Client: A loop tryptophan stands out at this site on the bacterial peptidase M15. Here are the target and my starting minibinder.

Target: MASRRIEDLHPTLQPLARQFVQECKDEGIDVLIYLTYRSGDEQNELYAQGRTKPGKIVTKVKAGHSDHNRMLDGKPASLAFDAVPLRTVDGKKVAIWNDPVLWSKMGEIATNIGLSWGGNWKKFVDKPHFYLKF

Binder: MEEIRKKILKILNLLLKKAKDKEDKEVIKEYIKEAKKAKTAKEFSILVDKIFHFAFDVGRGKIPIDEEFIELREAIENDPVFQ

Modelled complex:
Amino acid sequence: MASRRIEDLHPTLQPLARQFVQECKDEGIDVLIYLTYRSGDEQNELYAQGRTKPGKIVTKVKAGHSDHNRMLDGKPASLAFDAVPLRTVDGKKVAIWNDPVLWSKMGEIATNIGLSWGGNWKKFVDKPHFYLKF
Amino acid sequence: MEEIRKKILKILNLLLKKAKDKEDKEVIKEYIKEAKKAKTAKEFSILVDKIFHFAFDVGRGKIPIDEEFIELREAIENDPVFQ
């Protein structure tokens, strides 16, 4: 099962992810990190659906082609985390996928602390994706 | 195994109730069939990963991700079968 734990990020990324969440919170943005690490085997199980196993196709990505699959010294060390902003409405949280102002603020916070952001990609924009580029 | 199956069916029924597209409903119904057939912790782990990937990475807002979903996800992730 894929992880959403910050502890499964690369050691350099872990403190940046914690800083990102806190700085978003300081700006009034509640953030849900929903993916950090997925193993190569787990990625291949997603890829197999609708190809070698029953069901509909749900990914184009094979094992080893994702920042989320990185290992270090035999342990999870993802180079990326995926996150979505939450809004509280009547005391209940809900994920907000279609607010450009929220996404732009998150991207600005991320880049100011040294993260790279999939929202800045020229092709195949991926706004939930935050990562380290070496 | 029966407790984790109940939690997985509960989150799948939540997604099914909220889904609007016929294609998305068909995916969720297939996952419901998988949940009823699964027998091992590994089979449940694979299915859970497929469900969460579908909700977040495929859905991206097509099916609302609300507090009930978030709480159910946490309960599934913390189930003793995965510890």

Consultant: That is the target's Trp97. The structures and outcomes that follow are all computed, with no lab measurement behind them.

Client: Take Y31T+R60M. Binder Tyr31 hydrogen-bonds to target Gln49, while binder Arg60 rests on target Trp97 and Pro128 and forms a salt bridge with Asp126. How does the mutant compare with the start?

Consultant: It is predicted to bind far worse. No reliable pose emerges, so new contacts are unknown, though methionine cannot form that salt bridge.

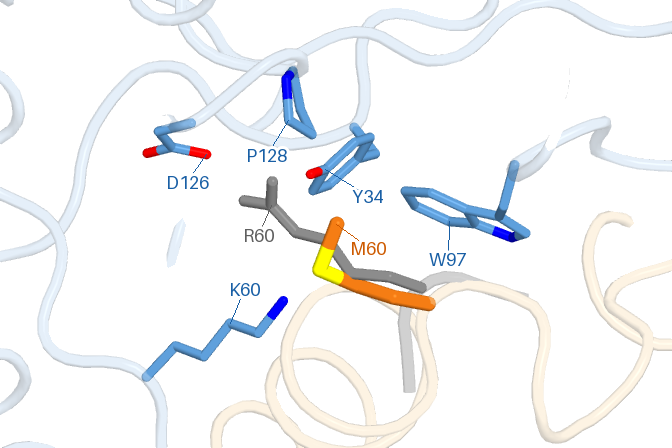
R60M near target Tyr34, Lys60, Trp97, Asp126 and Pro128, with the old side chain gray, the new orange and the target blue. Dashes in these pictures mark polar contacts in a single prediction; a bond that most other predictions lack is treated as absent in the text.

Client: Would Y31K+R60N, replacing the same residues, strengthen the grip?

Consultant: No, the predicted grip is much weaker. Lys31 finds no lasting partner, and Asn60 only grazes target Trp97. Either loss could be responsible.

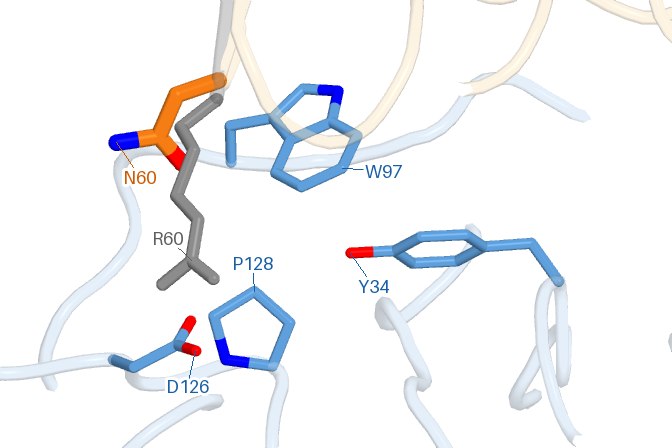
R60N near target Tyr34, Trp97, Asp126 and Pro128.

Client: Binder Glu3 and Asp21 make no consistent target contact. Does E3D+D21E raise binding?

Consultant: It doesn't; predicted binding is flat. Both replacements keep their charge and stay clear of the target.

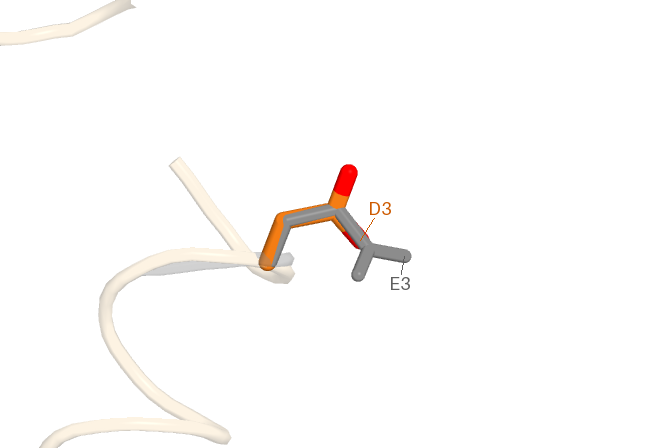
E3D, with no target residue close enough to draw.

Client: Binder Phe56 nestles against target Leu32, Tyr34 and Trp97, while Asp66 brushes target Lys93 and Val94. What is the impact of F56K+D66E?

Consultant: Predicted binding strength drops sharply, and the pose is uncertain. Putting a charge into that hydrophobic patch seems the likelier cause, although the replacements come together.

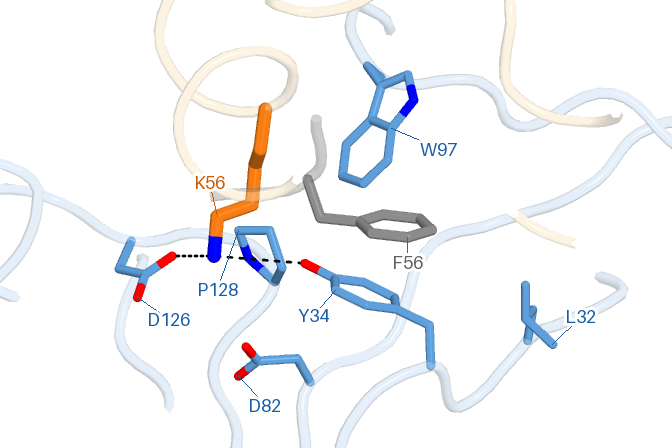
F56K near target Leu32, Tyr34, Trp97 and Pro128.

Client: Binder Ser45 and Asp49 hydrogen-bond to the backbone of target Met1 and Ala2 respectively, and Asp49 pairs with target Arg38. How does S45D+D49N compare?

Consultant: It is expected to bind worse. Asp45 keeps its bond but sits near target Glu42, a like charge. Asn49 lies against Glu42 and loses both earlier links. Repulsion and lost bonds may each contribute.

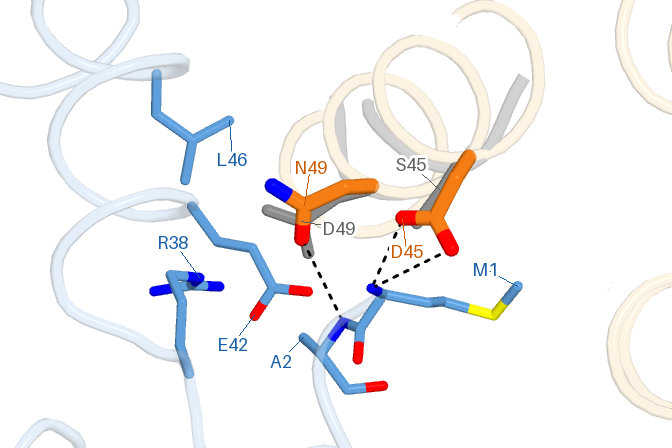
D49N and S45D near target Met1, Ala2, Arg38 and Glu42.

Client: Binder Val27 leans on target Lys56. Would V27T tighten the hold?

Consultant: No, modelled binding stays roughly where it is. Thr27 hardly reaches the lysine, suggesting that this contact contributes little.

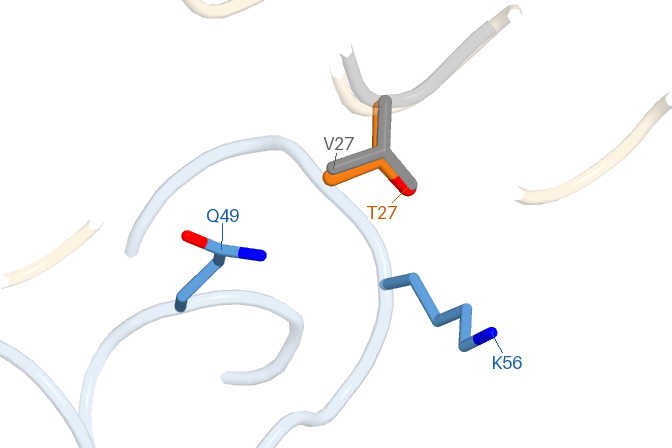
V27T near target Gln49 and Lys56.

Client: R60K+F82N changes the binder's arginine on target Trp97, Pro128 and Asp126, and its phenylalanine on target Met1. Does it raise binding?

Consultant: It doesn't; the prediction falls steeply. Lys60 keeps Trp97 and the salt bridge but loses Pro128, while Asn82 still meets Met1. Arginine's broad, flat end may matter beyond its charge, but the lost phenylalanine could matter too.

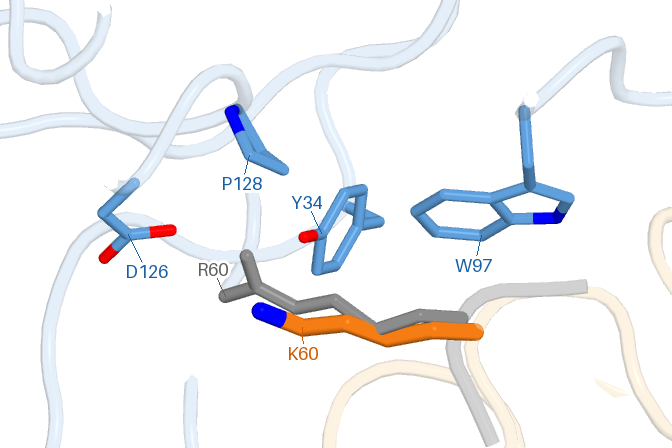
R60K near target Trp97, Asp126 and Pro128.

Client: Binder Arg73 touches target Tyr34 and bonds to its backbone, close to positive Arg4. Binder Glu77 pairs with that arginine and touches target Met1. What does R73K+E77V do?

Consultant: Predicted strength is essentially unaffected. Lys73 loses Tyr34 and remains near Arg4, while Val77 touches Met1 and Arg4 without a salt bridge. The lost links may be dispensable, or offset by a new bridge from binder Asp57 to target Arg38.

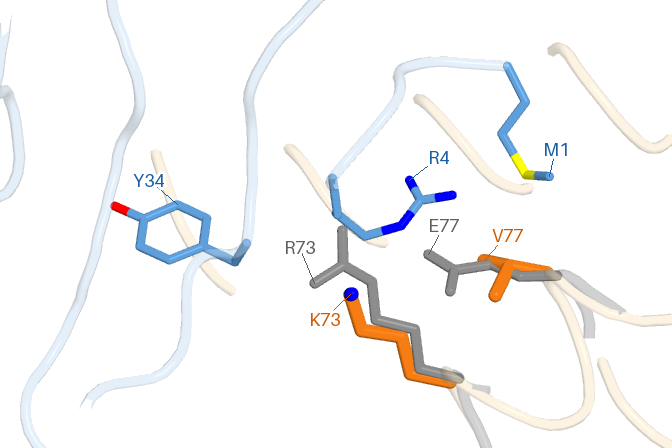
E77V and R73K near target Met1, Arg4 and Tyr34.

Client: Binder His53, in the third helix, sits against target Leu46 and Val58. How does H53D compare?

Consultant: Computed binding is far worse. Asp53 pairs with target Arg38, but the packing goes, as does binder Asp49's bridge to that arginine. A small charged group probably cannot replace a ring on this hydrophobic surface.

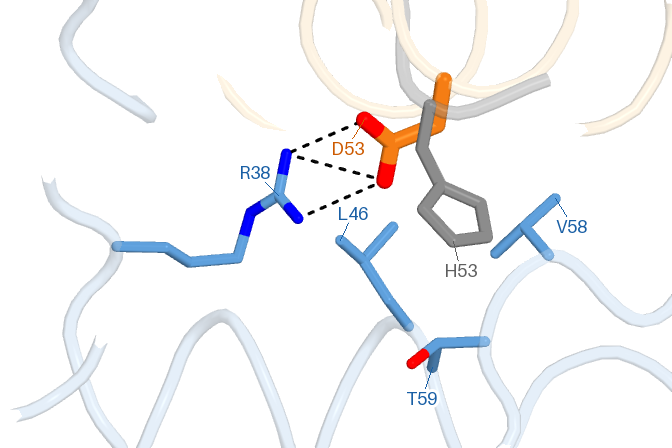
H53D near target Arg38, Leu46 and Val58.

Client: Binder Asp49 holds target Ala2 and Arg38, and Glu67 touches target Lys92 and bonds to the backbone of Lys93. Would D49T+E67Q strengthen the grip?

Consultant: Yes, it strengthens predicted binding, and this becomes the best design so far. Thr49 keeps the Ala2 bond, fits against target Ala2, Arg38 and Glu42, and hydrogen-bonds to Glu42. Binder Asp57 takes over the Arg38 bridge, while Gln67 keeps the old contacts. A neutral hydroxyl plausibly suits acidic Glu42, though neither replacement is isolated.

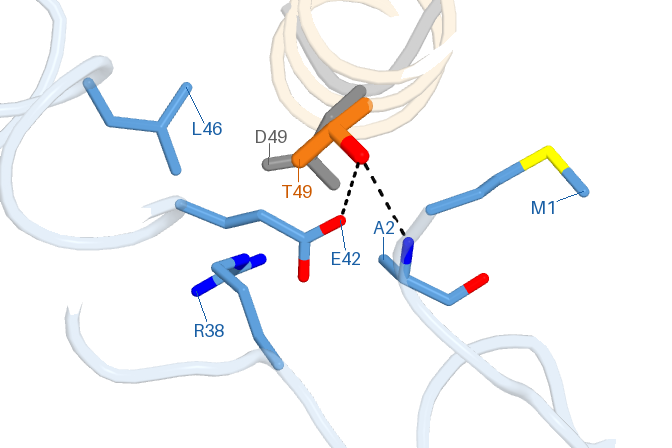
D49T near target Ala2, Arg38 and Glu42.

Client: On that new base, binder Ser45 bonds to target Met1, and Asp57 bridges to target Arg38 near negative Asp82. Does S45A+D57N raise binding?

Consultant: It doesn't; the prediction is level. Ala45 touches Met1 without bonding. Asn57 gives up the bridge but hydrogen-bonds to Asp82, and binder His53 now bonds to Arg38, so gains may balance losses.

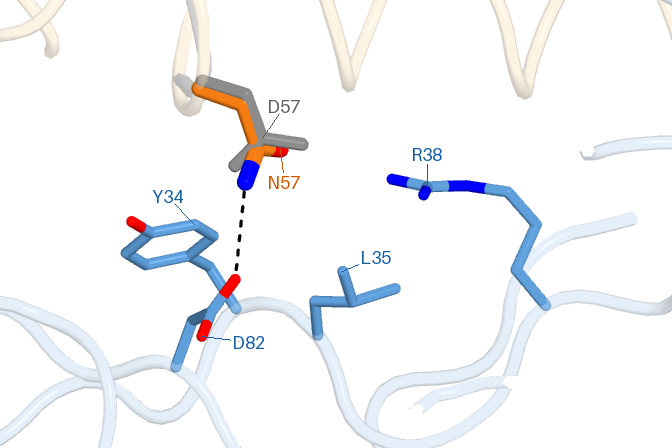
D57N near target Tyr34, Arg38 and Asp82.

Client: Binder Phe56 and Arg60 both meet target Trp97, and the arginine also holds Asp126. What is the impact of F56Y+R60Y?

Consultant: Modelled binding strength decreases greatly. Both tyrosines keep their predecessors' packing, but the Asp126 bridge disappears, as does binder Asp57's to target Arg38. Lost charge pairing is a plausible cause, though Tyr56's hydroxyl may also be unwelcome.

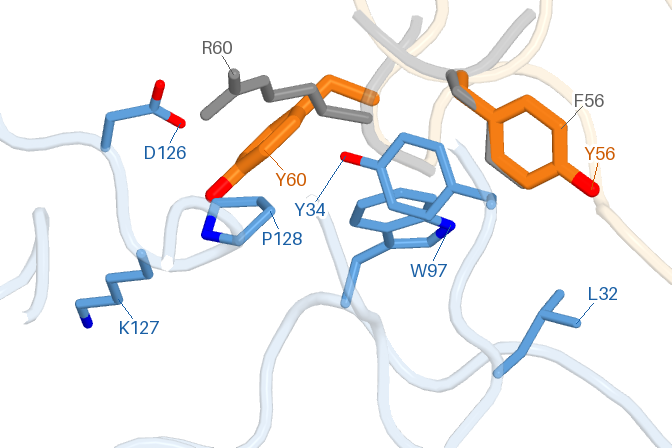
R60Y and F56Y near target Leu32, Tyr34, Trp97, Asp126 and Pro128.

Client: Binder His53 covers target Leu46 and Val58, and Glu77 meets target Met1 and Arg4. How does H53W+E77L compare with the best design so far?

Consultant: It is predicted to bind comparably. Trp53 extends the packing to target Arg38 and Thr59, while Leu77 keeps its neighbours but loses the salt bridge. A larger ring apparently fits, without net gain in this pairing.

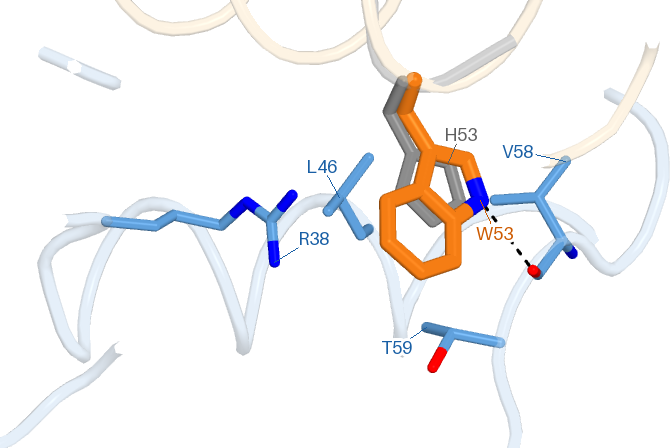
H53W near target Arg38, Leu46, Val58 and Thr59.

Client: The binder's Val58 touches the target's own Val58, and binder Gln67 lies along target Lys92 and Lys93. Would V58T+Q67E improve the grip?

Consultant: No, the computed grip weakens greatly. Thr58 keeps its contact, while Glu67 keeps the backbone bonds but leaves Lys92, and binder Asp57 loses target Arg38. A polar group against the target's valine may be costly, but so may restoring the glutamate.

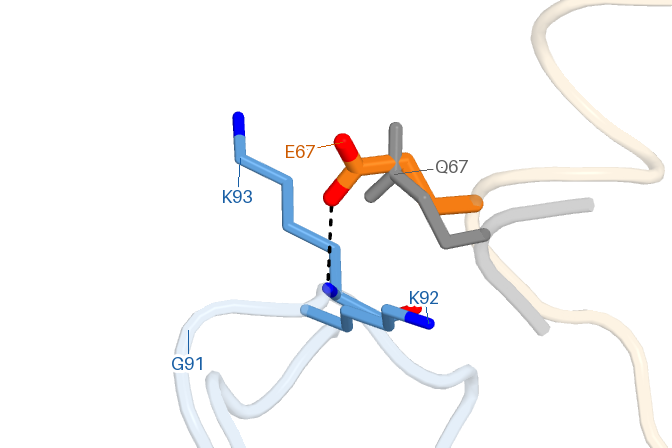
Q67E near target Gly91, Lys92 and Lys93.

Client: Binder Glu26 skims target Lys56, and Thr49 bonds to target Ala2 and Glu42. Does E26Q+T49I raise binding?

Consultant: It doesn't; it lowers predicted binding. Gln26 has no lasting contact. Ile49 touches target Glu42 and Leu46 but forms neither bond, and binder Ser45 loses target Met1. The missing hydroxyl is the likelier explanation.

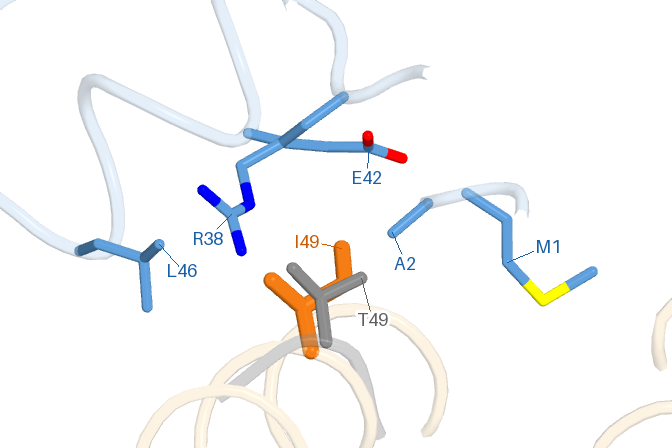
T49I near target Met1, Ala2, Glu42 and Leu46.

Client: In the best design so far, binder Arg73 simply sits near the like charge of target Arg4. What does R73E do?

Consultant: Predicted binding strength falls sharply, even though Glu73 lies against Arg4 and forms a salt bridge. The contacts do not explain this result.

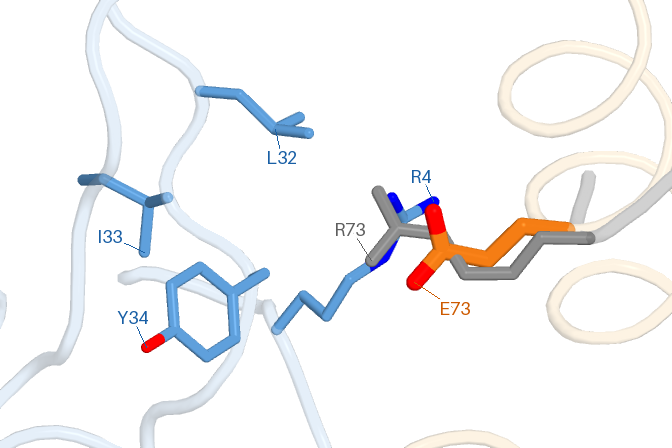
R73E near target Arg4, Leu32 and Tyr34.

Client: And how does R73M compare, replacing the same arginine beside target Arg4?

Consultant: It is predicted to bind better and becomes the best design so far. Met73 packs against Arg4, and binder His53 gains hydrogen bonds to target Arg38 and the backbone of target Val58. Since glutamate also ends the repulsion yet fares badly, an uncharged, hydrophobic chain seems to be what suits this spot.

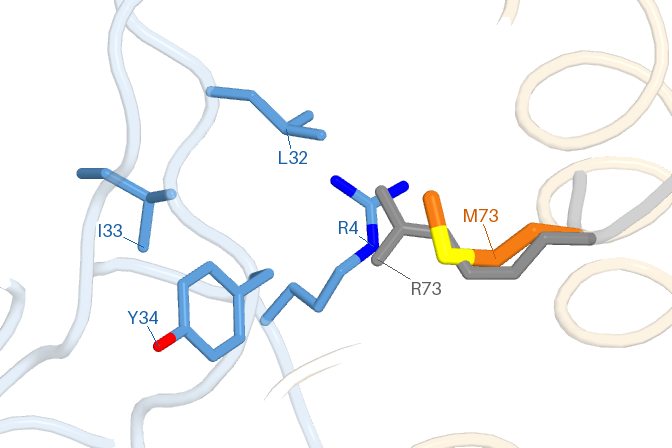
R73M near target Arg4, Leu32 and Tyr34.

Client: Binder Ile65, in a loop, touches target Ala95 and shares a backbone hydrogen bond with it. Would I65Y strengthen the grip?

Consultant: No, the expected grip is far weaker. Tyr65 keeps both interactions, so the contacts offer no explanation; the ring may just be too bulky.

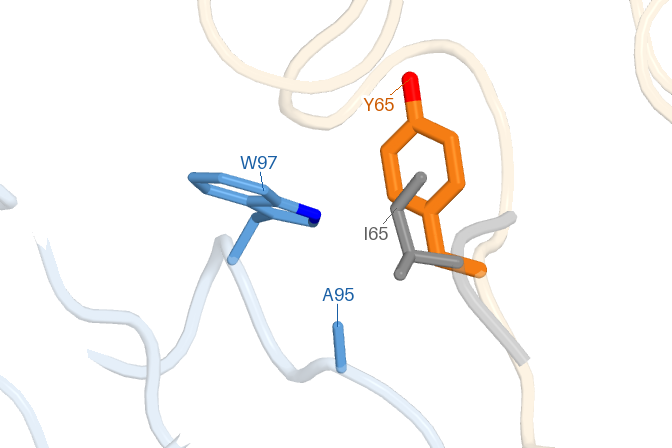
I65Y near target Ala95 and Trp97.

Client: Binder Gln67 rests on target Lys92 and bonds to the backbone of Lys93. Does Q67N raise binding?

Consultant: It doesn't; predicted binding is flat. Asn67 keeps the same contacts, so the shorter amide appears sufficient.

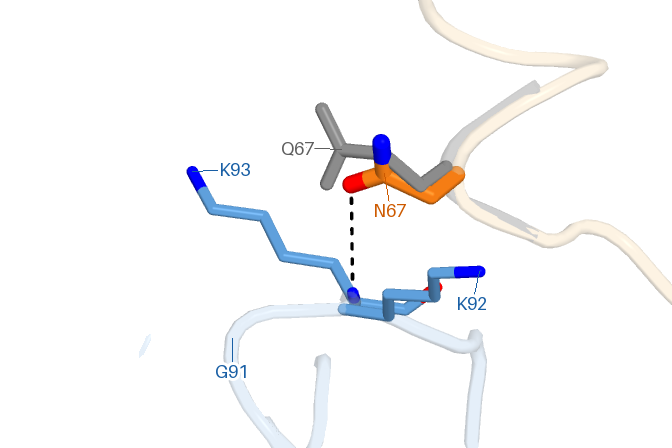
Q67N near target Gly91, Lys92 and Lys93.

Client: Which design comes out best overall?

Consultant: The one carrying D49T+E67Q+R73M, which has a confidently modelled interface and is predicted to bind far better than the start.

Final binder: MEEIRKKILKILNLLLKKAKDKEDKEVIKEYIKEAKKAKTAKEFSILVTKIFHFAFDVGRGKIPIDQEFIELMEAIENDPVFQ

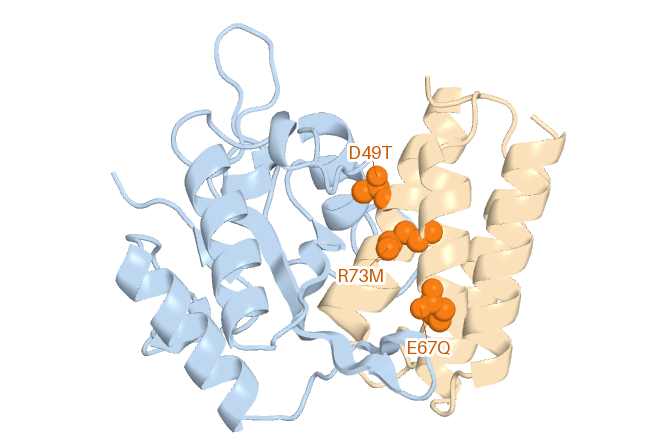
The final complex, target pale blue and binder pale orange, with side chains that differ from the start as orange spheres.

Client: So what does this target want from a binder?

Consultant: The predictions favor binder Phe56 on the patch of target Leu32, Tyr34 and Trp97, with binder Arg60 covering that tryptophan and reaching Asp126. Every mutant changing either fares much worse, though always with another replacement present. They also favor a ring at binder position 53 over target Leu46 and Val58, isoleucine at 65 on target Ala95, and methionine at 73 against target Arg4. With less certainty, they favor threonine at 49 beside target Ala2 and Glu42, valine at 58, and a neutral amide at 67 along target Lys92 and Lys93.

Binder positions 3, 21, 27 and 77 look tolerant of the replacements tried. The predictions argue against acids at 53 and 73, tyrosine at 65, and probably a charge at 56. Above all, avoid choosing a side chain just for a new salt bridge: Asp53 and Glu73 each make one, and both are predicted to bind far worse.